# A nanobody against an ArsR family regulator

## The starting design

The target is a DNA-binding transcriptional regulator of the ArsR family from Alphaproteobacteria, and the binder is a nanobody. Every structure and binding outcome here is a computational prediction, not a measurement.

Target sequence: MTQDDLLKLQDKARNASTLLKAMSNEYRLLILCQLLGQERSVGELERVVGLSQSALSQHLARLRRDDLVRTRRVAQTIFYSLKGEEVASVLGTLYDIYCAPAASDAQDGTRDGTQDGTQDGTQDGTAPGARLEAGASVA

Starting design: QVQLVESGGALVQPGGSLRLSCAASGFTGRESIMRWYRQAPGKEREWVAGMLSRGNYRSYEDSVKGRFTISRDDARNTVYLQMNSLKPEDTAVYYCNVESRNDYWGQGTQVTVSS

Structure prediction before any mutation:
């Protein structure tokens, strides 16, 4: 392995470590799951994650610092969405493993659900048992 | 280079249906987040629907749930928005958005729902 090859491997390991450390908190993981494929306001996130405004703000600041989320201002409201394919890939995998129940998008506020696992609108062969994201929109 | 091209916008009557397409080319990443946004006259752009390129996760803004369906054809690298039971308040320019290495946007396609 050349020195240049070693330096490239170390950079990749550092980038992956940063991503995993940012995701390794239960509340930050829940926040990121609420942003799968959608955009949510801070108010929506407070309600669905169950954190105080102060605690949520600290977690969102960490996610912004580690470049895992984008923000978009609409009037006095700030919306969050996922940034980058890496976080989406890891979250998608975790979602498929833990949260892919049959009653996914029923939005019942239980486990992290997904689509109901039907063939309608899903073509990638995801296993049954998708979880439901708490997808309530407050905006 | 990465390009997103929306098509399928049209004038339809209330209660009608329309299918929007977003053809994507030039992507080198296999993982992405695909979204539809819309912007009505005089309003800010708003999120409508989203999905991951992998898995079965899909999500919708409350006012379109049960009426709109986001989907993807991987072979054609195209994202769709099937819009049923259209209402005048669905009138907007619809934008395709893909989050991958960067945040990519199409140019928009006009949907007008009017009698």
């Amino acid at each position: 392995m050349t020195q240049d090859d070693l330096l490239k491997l170390q950079d990749k390991a550092r980038n992956a470590s940063t991503l995993l450390k940012a995701m390794s908190n239960e509340y930050r993981l829940l926040i990121l799951c609420q942003l799968l494929g959608q955009e949510r306001s801070v108010g929506e996130l407070e309600r669905v994650v169950g954190l105080s405004q102060s605690a949520l703000s600290q977690h969102l600041a960490r996610l912004r610092r580690d470049d895992l989320v984008r923000t978009r201002r609409v009037a006095q409201t700030i919306f969050y969405s996922l940034k980058g394919e890496e976080v989406a890939s890891v979250l998608g995998t975790l979602y498929d493993i833990y949260c892919a129940p049959a009653a996914s998008d029923a939005q019942d506020g239980t486990r992290d659900g997904t689509q109901d696992g039907t063939q309608d609108g899903t073509q990638d062969g995801t296993a049954p048992g998708a979880r439901l994201e708490a997808g309530a929109s407050v905006a | 280079q990465v390009q997103l091209v929306e098509s399928g916008g049209a004038l339809v009557q209330p209660g009608g249906s329309l299918r929007l397409s977003c053809a994507a080319s030039g992507f080198t990443g296999r993982e992405s987040i695909m979204r539809w946004y819309r912007q009505a006259p005089g309003k800010e752009r708003e999120w409508v629907a989203g999905m991951l390129s992998r898995g079965n996760y899909r999500s919708y803004e409350d006012s379109v749930k049960g009426r709109f369906t986001i989907s993807r054809d991987d072979a054609r690298n195209t994202v769709y928005l099937q819009m049923n039971s259209l209402k005048p308040e669905d009138t907007a320019v619809y934008y395709c958005n893909v989050e991958s290495r960067n945040d990519y946007w199409g140019q928009g396609t006009q949907v007008t729902v009017s009698s």

Numbering runs sequentially along each chain and follows no antibody scheme.

The binder's CDR2 and framework residues Tyr37 and Trp47 lie along the target's Leu36–Glu39 loop, while framework residues Glu44 and Arg45 meet the target strand carrying Arg72 and Val74. In CDR1, Ile33 rests against target Leu82 and Ala88. CDR3 supplies salt bridges, from Glu99 to target Arg70 and from Arg101 to target Glu85 and Glu86.

## CDR2 and its neighbours

Round 1 evaluates Tyr57→Ile in CDR2 with Asp103→Asn in CDR3. The predicted verdict is a gain. Ile57 keeps the tyrosine's contacts with target Leu36 and Tyr95 but gives up a hydrogen bond to the Leu36 backbone. Asn103 lies against target Arg70, as the aspartate did. The binder moves, and its Ser59 loses a hydrogen bond to the backbone of target Gly37. A compact hydrophobe may suit the Leu36 patch, but the contacts do not explain the gain or assign it to either mutation. Both are carried forward.

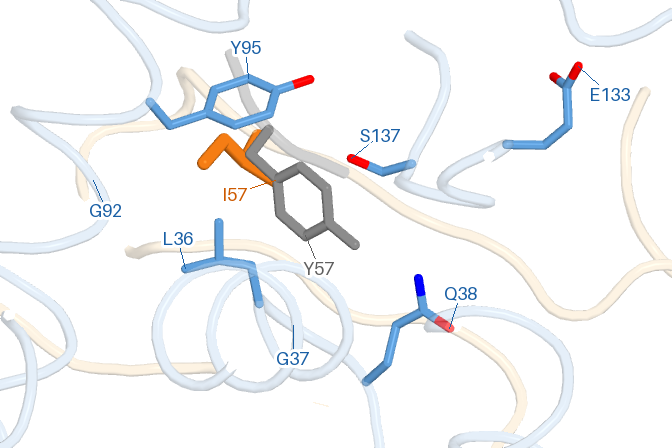
Tyr57→Ile near target Leu36 and Tyr95, with the old side chain gray, the new one orange and target residues blue. The close-ups each come from a single predicted structure, whose polar contacts are dashed; the discussion ignores those that don't recur across predictions.

Round 2 introduces Arg54→Tyr and Ser59→Val, both in CDR2. Predicted affinity decreases sharply relative to the best design so far. Arg54 hydrogen-bonds to target Thr93 and the Ser89 backbone and forms a salt bridge with Asp96, whereas the tyrosine only leans on Ser89. Val59 adds target Gly37 to the serine's Gln38 contact. A rigid, neutral ring may be a poor match for this polar helix face, though the two mutations are not separated. Neither is kept.

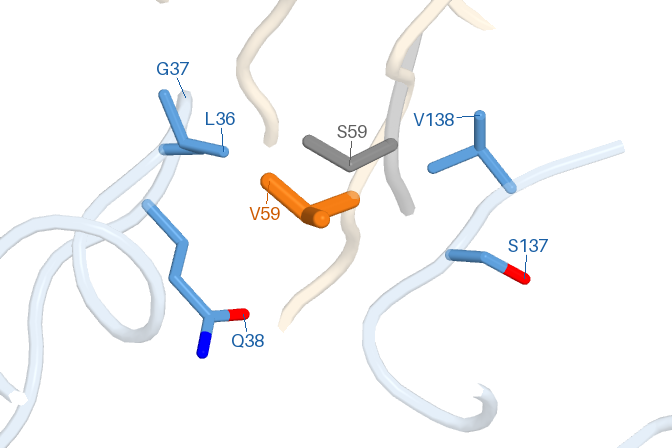
Ser59→Val beside target Leu36, Gly37 and Gln38.

In round 3, the binder bearing Arg35→Tyr in CDR1 and Arg54→Lys is predicted to engage the target more tightly than the best design so far. Arg35, by now only grazing the target, gives way to a ring that rests on target Gly37 and Gln38. Lys54 lacks the arginine's hydrogen bonds and salt bridge, lying instead along target Gly92 and Thr93. As the binder resettles, its Ser32 gains a hydrogen bond to target Glu85 and its Leu52 reaches target Ala88. The Asp96 salt bridge is evidently dispensable here, and closer packing may account for the gain. Both mutations are carried forward.

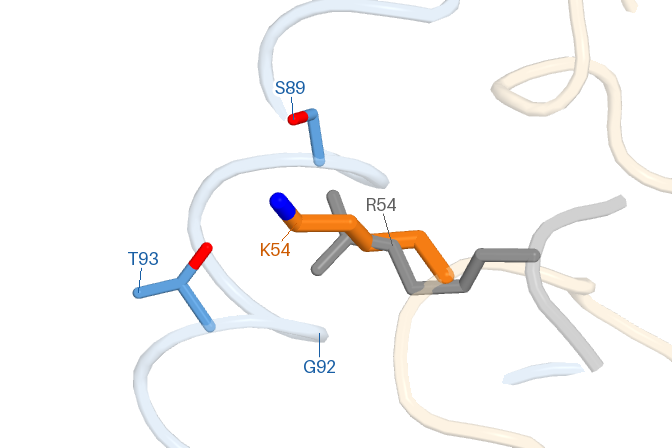
Arg54→Lys near target Ser89, Gly92 and Thr93, with the old binder laid onto the new pose.

Round 4 pairs Leu52→Ile with Ser59→Val in CDR2. Predicted binding is essentially unchanged. Ile52 adds target Leu36 and Gly37 to the leucine's Ala88 contact. Val59 touches target Gly37 and Gln38 but cannot make the hydrogen bond that Ser59 now forms with the Leu36 backbone. The changes may offset each other, and neither is kept. Valine's tolerance here points tentatively to Tyr54 as the problem in round 2.

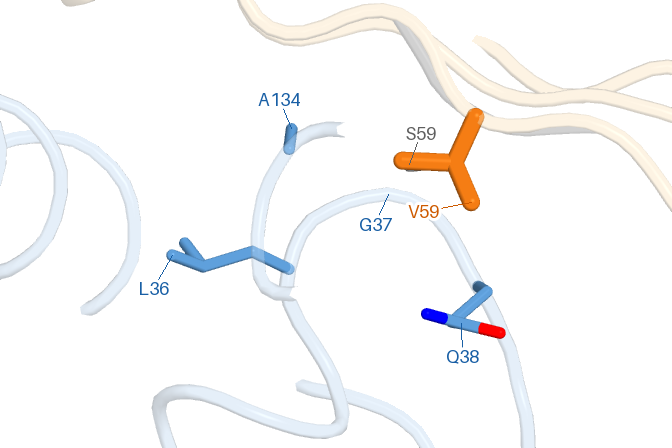
Ser59→Val near target Leu36, Gly37 and Gln38, with the old binder laid onto the new pose.

Round 5 makes Ser32→Asn and Tyr35→Glu in CDR1. The variant's predicted affinity falls steeply. No reliable binding arrangement emerges, so its contacts cannot be read. The mutations replace the serine bonded to target Glu85 and the ring covering target Gly37 and Gln38. A carboxylate near the target's acidic Glu39 could be unfavorable, but Asn32 may also contribute. Both are dropped.

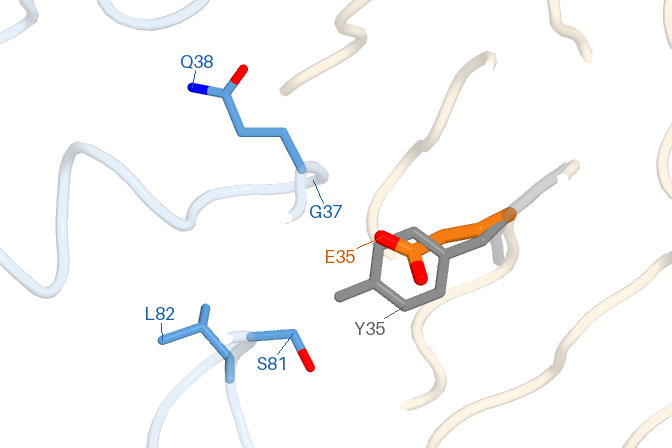
Tyr35→Glu near target Gly37, Gln38 and Leu82, with the variant laid onto the earlier design's pose.

Round 6 evaluates Arg58→Thr in CDR2. The predicted verdict is neutral. Both side chains merely brush the target's C-terminal tail, so little seems to depend on this position, and the binder's Leu52 picking up target Leu36 brings no clear benefit. Arg58 stays.

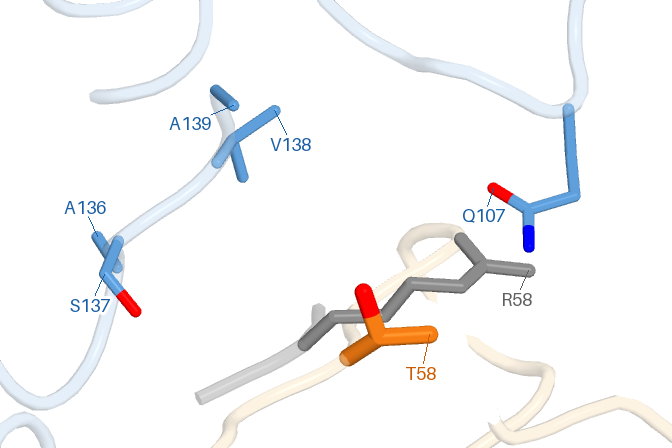
Arg58→Thr near target Ser137, Val138 and Ala139.

## CDR3 and the Arg70 region

Round 7 shortens Glu99 in CDR3 with Glu99→Asp. Predicted affinity decreases sharply against the best design so far. Like the glutamate, Asp99 forms a salt bridge with target Arg70 and hydrogen-bonds to the Gly84 backbone, and it adds a bond to the Lys83 backbone. The binder shifts, however: its Glu31 and Ser100 lose their contacts with target Glu85, and its Asn103 leaves target Arg70. New links from binder Asn97 to target Arg70 and from binder Arg101 to target Glu86 do not compensate. Glutamate's extra methylene probably lets it reach its partners without displacing neighbouring residues. Glu99 stays.

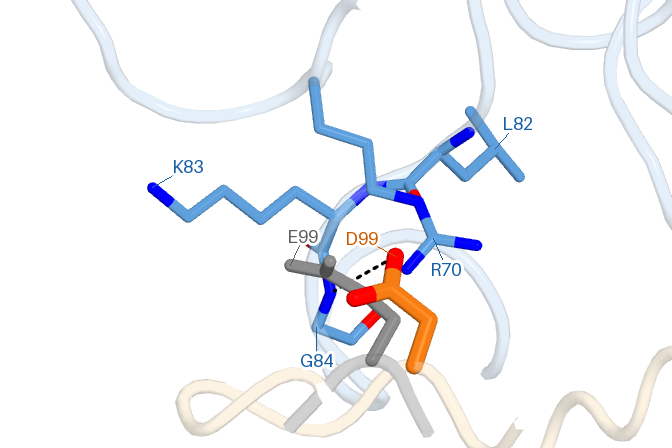
Glu99→Asp among target Arg70, Leu82, Lys83 and Gly84.

In round 8, the binder bearing Ile57→Trp and Glu99→Ser is predicted to engage the target less tightly than the best design so far. Trp57 keeps target Leu36, hydrogen-bonds to its backbone, and trades Tyr95 for Leu132 in the tail. Ser99 replaces the salt bridge with hydrogen bonds to target Arg70 and the Leu82 backbone. Binder Ser32 and Ser100 lose their bonds to target Glu85, and binder Lys54 leaves target Thr93. A short residue at 99 again coincides with disruption around Glu85, although the bulky tryptophan may share responsibility. Neither mutation is kept.

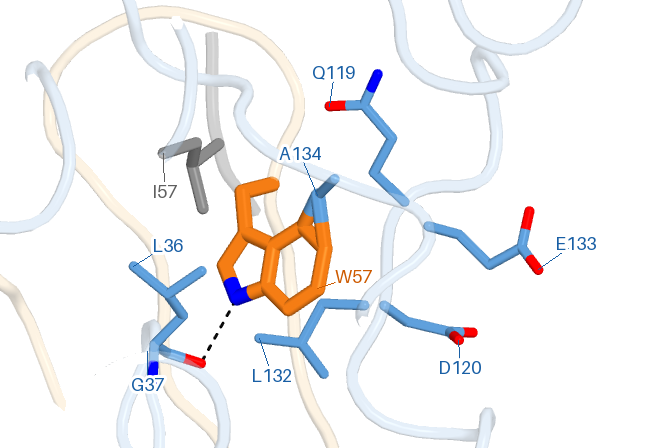
Ile57→Trp near target Leu36, Gly37 and Leu132.

## The surface between Leu36 and Ala88

Round 9 combines Gly50→Gln and Leu52→Tyr in CDR2. Predicted binding is severely impaired, and the complex has no dependable modelled arrangement. In the best design so far, Gly50 just skims target Gly37 and Leu52 touches target Ala88. Enlarging both may overcrowd this space, though there are no new contacts to confirm it. Both mutations are discarded.

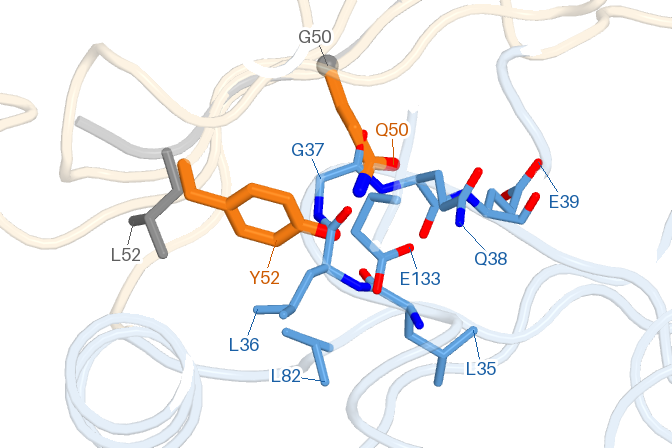
Gly50→Gln and Leu52→Tyr near target Leu36, Gly37 and Gln38, with the variant laid onto the earlier design's pose.

Round 10 tries Ile33→Leu in CDR1 with Ser59→Leu. The variant's predicted affinity decreases. Leu33 retains the isoleucine's partners, target Leu82 and Ala88, while Leu59 touches target Gly37 and Gln38 without the serine's backbone bond. The binder tilts in its contacts: Lys54 and Asn56 bond to target Asp96, and Leu52 moves from target Ala88 to Leu36, but Glu31 and Ser32 release target Glu85. Either change in shape could cause this rearrangement, and neither is kept.

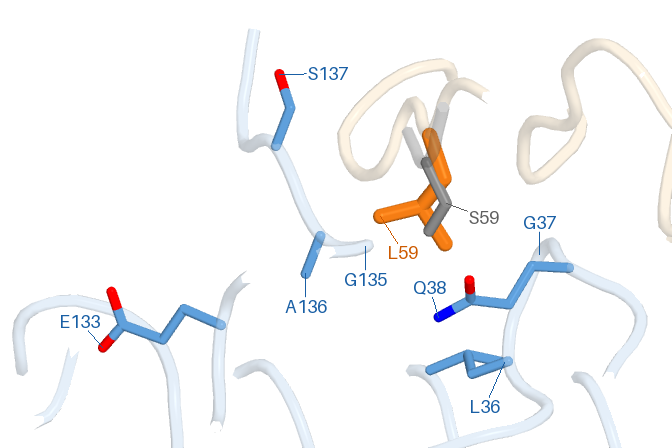
Ser59→Leu beside target Leu36, Gly37 and Gln38.

Round 11 evaluates Leu52→Met alone. The predicted verdict is a gain. Where leucine touches only target Ala88, methionine spans Leu36, Gly37 and Ala88, bridging the loop and the helix. Ile52 reached the same residues in round 4 without a net gain, so the advantage may lie in how an unbranched, flexible chain fits, or Val59 may have masked a benefit there. Met52 is carried forward.

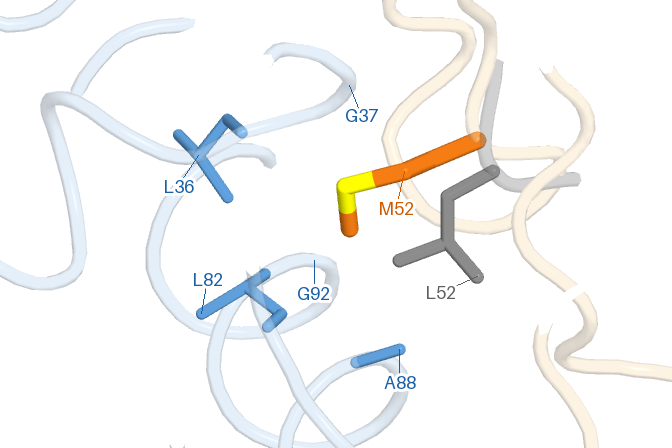
Leu52→Met among target Leu36, Gly37, Leu82 and Ala88.

## Positions across the three CDRs

Round 12 introduces Glu31→Pro in CDR1 and Asn56→Gly in CDR2. Predicted affinity decreases relative to the best design so far. Glu31 lies against target Glu85 and Ser89, whereas proline makes no lasting contact, although binder Ser32 now leans on Glu85. Position 56 stays clear of the target either way. The lost contact is a plausible cause, but proline and glycine can both alter loop conformation. Neither is kept.

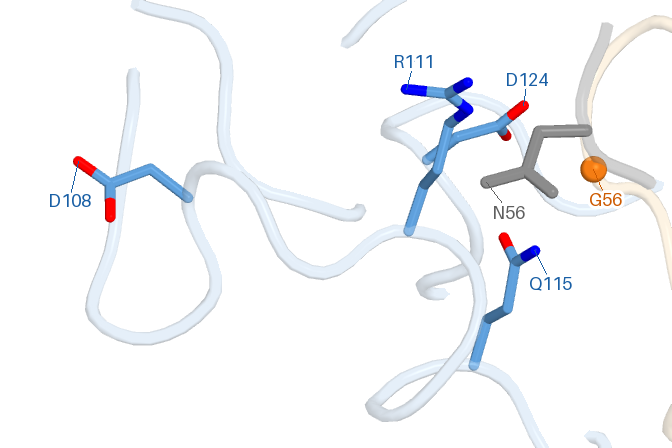
Asn56→Gly, drawn with target Asp108, Arg111 and Gln115.

In round 13, the binder bearing Arg58→Thr and Ser59→Ala is predicted to engage the target about as tightly as the best design so far. Neither residue at 58 holds a consistent contact. Ala59 keeps target Gln38 but loses the hydrogen bond to the Leu36 backbone, which suggests that bond contributes little. The pair is not adopted.

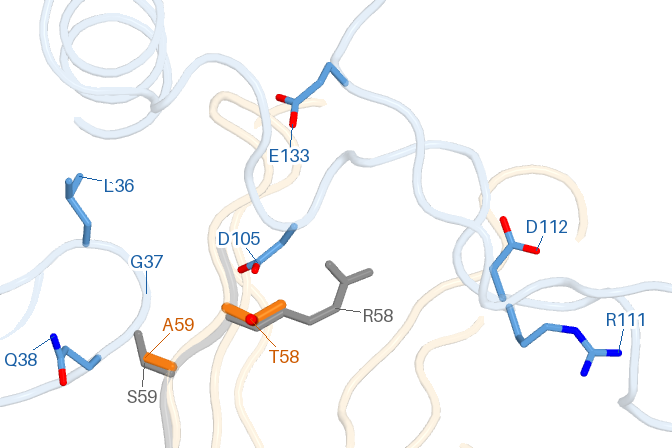
Arg58→Thr and Ser59→Ala, drawn with target Leu36, Gly37 and Gln38.

Round 14 pairs Arg58→Thr with Asn102→Gly in CDR3. Predicted binding is about the same. Position 58 remains disengaged, and Gly102 only grazes target Arg70, where the asparagine had no regular partner. Neither side chain seems to bear any load, and the design stays as it is.

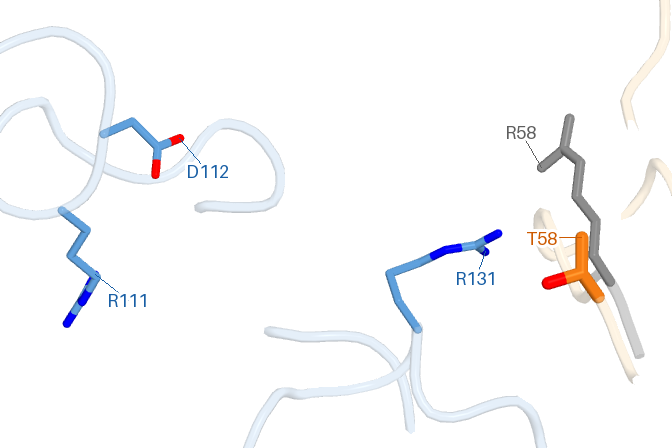
Arg58→Thr, drawn with target Arg111, Asp112 and Arg131.

Round 15 combines Ser59→Ala and Asn102→Gly. The variant's predicted affinity is maintained. Ala59 again keeps target Gln38 without the backbone bond, and position 102 has no stable partner before or after. This supports the idea that the serine hydroxyl is optional. Neither mutation is carried forward.

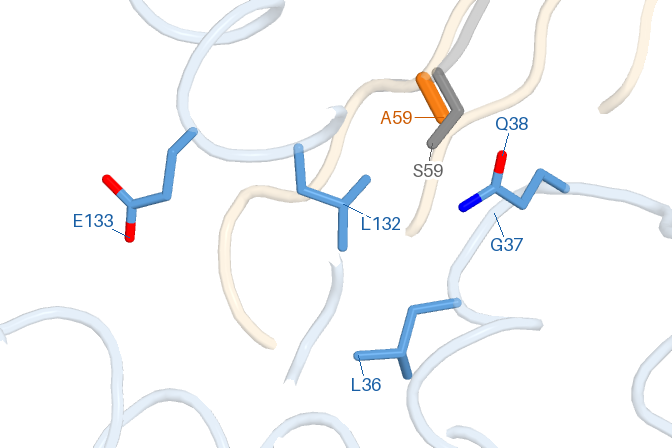
Ser59→Ala beside target Leu36, Gly37 and Gln38.

Round 16 evaluates Ser32→Ala with Arg58→Thr. The predicted verdict is neutral. Ser32 now only brushes target Glu85, so alanine gives up little by losing touch, and position 58 stays free. Binder Arg101 gains a salt bridge to target Glu85 as binder Ser100 loses contact with it, possibly an even exchange. The pair is not kept.

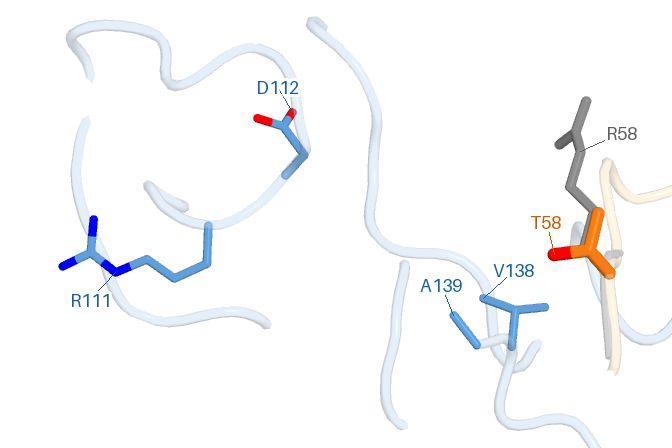
Arg58→Thr, drawn with target Arg111, Asp112, Val138 and Ala139.

Round 17 tests Arg58→Thr alone, now alongside Met52. Predicted affinity is maintained relative to the best design so far. The binder repositions, but neither side chain settles against the target, in keeping with the indifference seen in round 6. Arg58 remains.

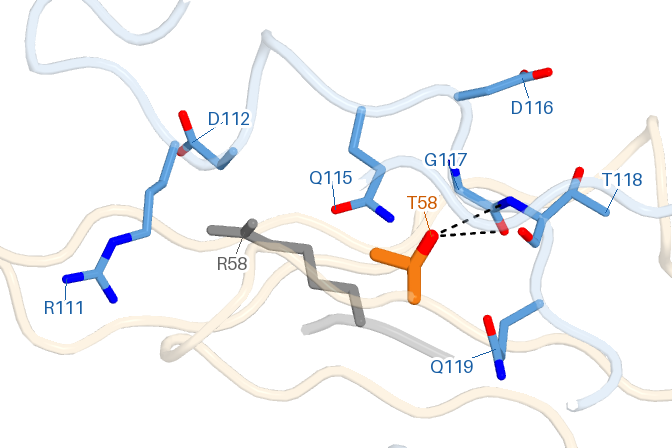
Arg58→Thr, drawn with target Arg111, Asp112 and Gln115.

## What the target wants

The best design overall comes from round 11 and carries Arg35→Tyr, Leu52→Met, Arg54→Lys, Tyr57→Ile and Asp103→Asn. Its interface is modelled with confidence, and it is predicted to bind far better than the starting design.

Final design: QVQLVESGGALVQPGGSLRLSCAASGFTGRESIMYWYRQAPGKEREWVAGMMSKGNIRSYEDSVKGRFTISRDDARNTVYLQMNSLKPEDTAVYYCNVESRNNYWGQGTQVTVSS

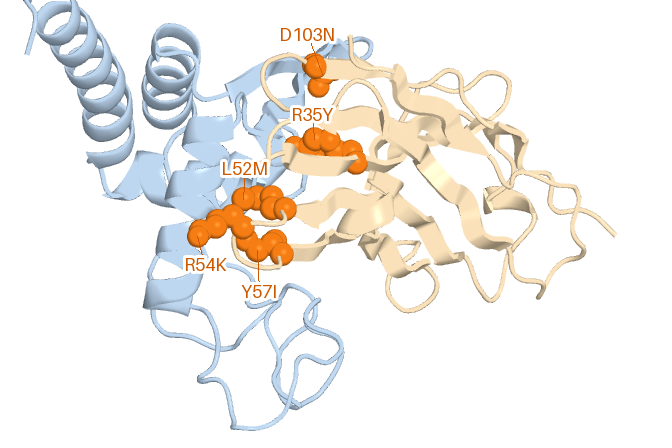
The final complex, with the target pale blue, the binder pale orange and side chains that differ from the start as orange spheres.

The predictions favor close, largely nonpolar packing between the target's Leu36–Gln38 loop and its Ala88–Tyr95 helix. On the binder, that means flexible methionine at 52, isoleucine at 33 and 57, tyrosine at 35 and lysine along the helix at 54. Of these, only Met52 is shown to help on its own.

They also favor a full-length glutamate at binder position 99, reaching target Arg70 and the Gly84 backbone, with Glu31 and CDR3 staying close to target Glu85. The framework contacts with target Glu39, Arg72 and Val74 are present in both the starting and final designs but are untested. Binder positions 32, 58, 59 and 102 accept the small replacements alanine, threonine, alanine and glycine, respectively.

The clearest thing to avoid is shortening Glu99, even with its charge preserved. Evidence from paired mutations also argues against aromatic rings at binder positions 52, 54 and 57, glutamine at 50, an acid at 35, proline at 31 and leucine at 33 or 59. Extra hydrogen bonds and salt bridges do not reliably improve predicted binding, especially when they come with lost contacts elsewhere.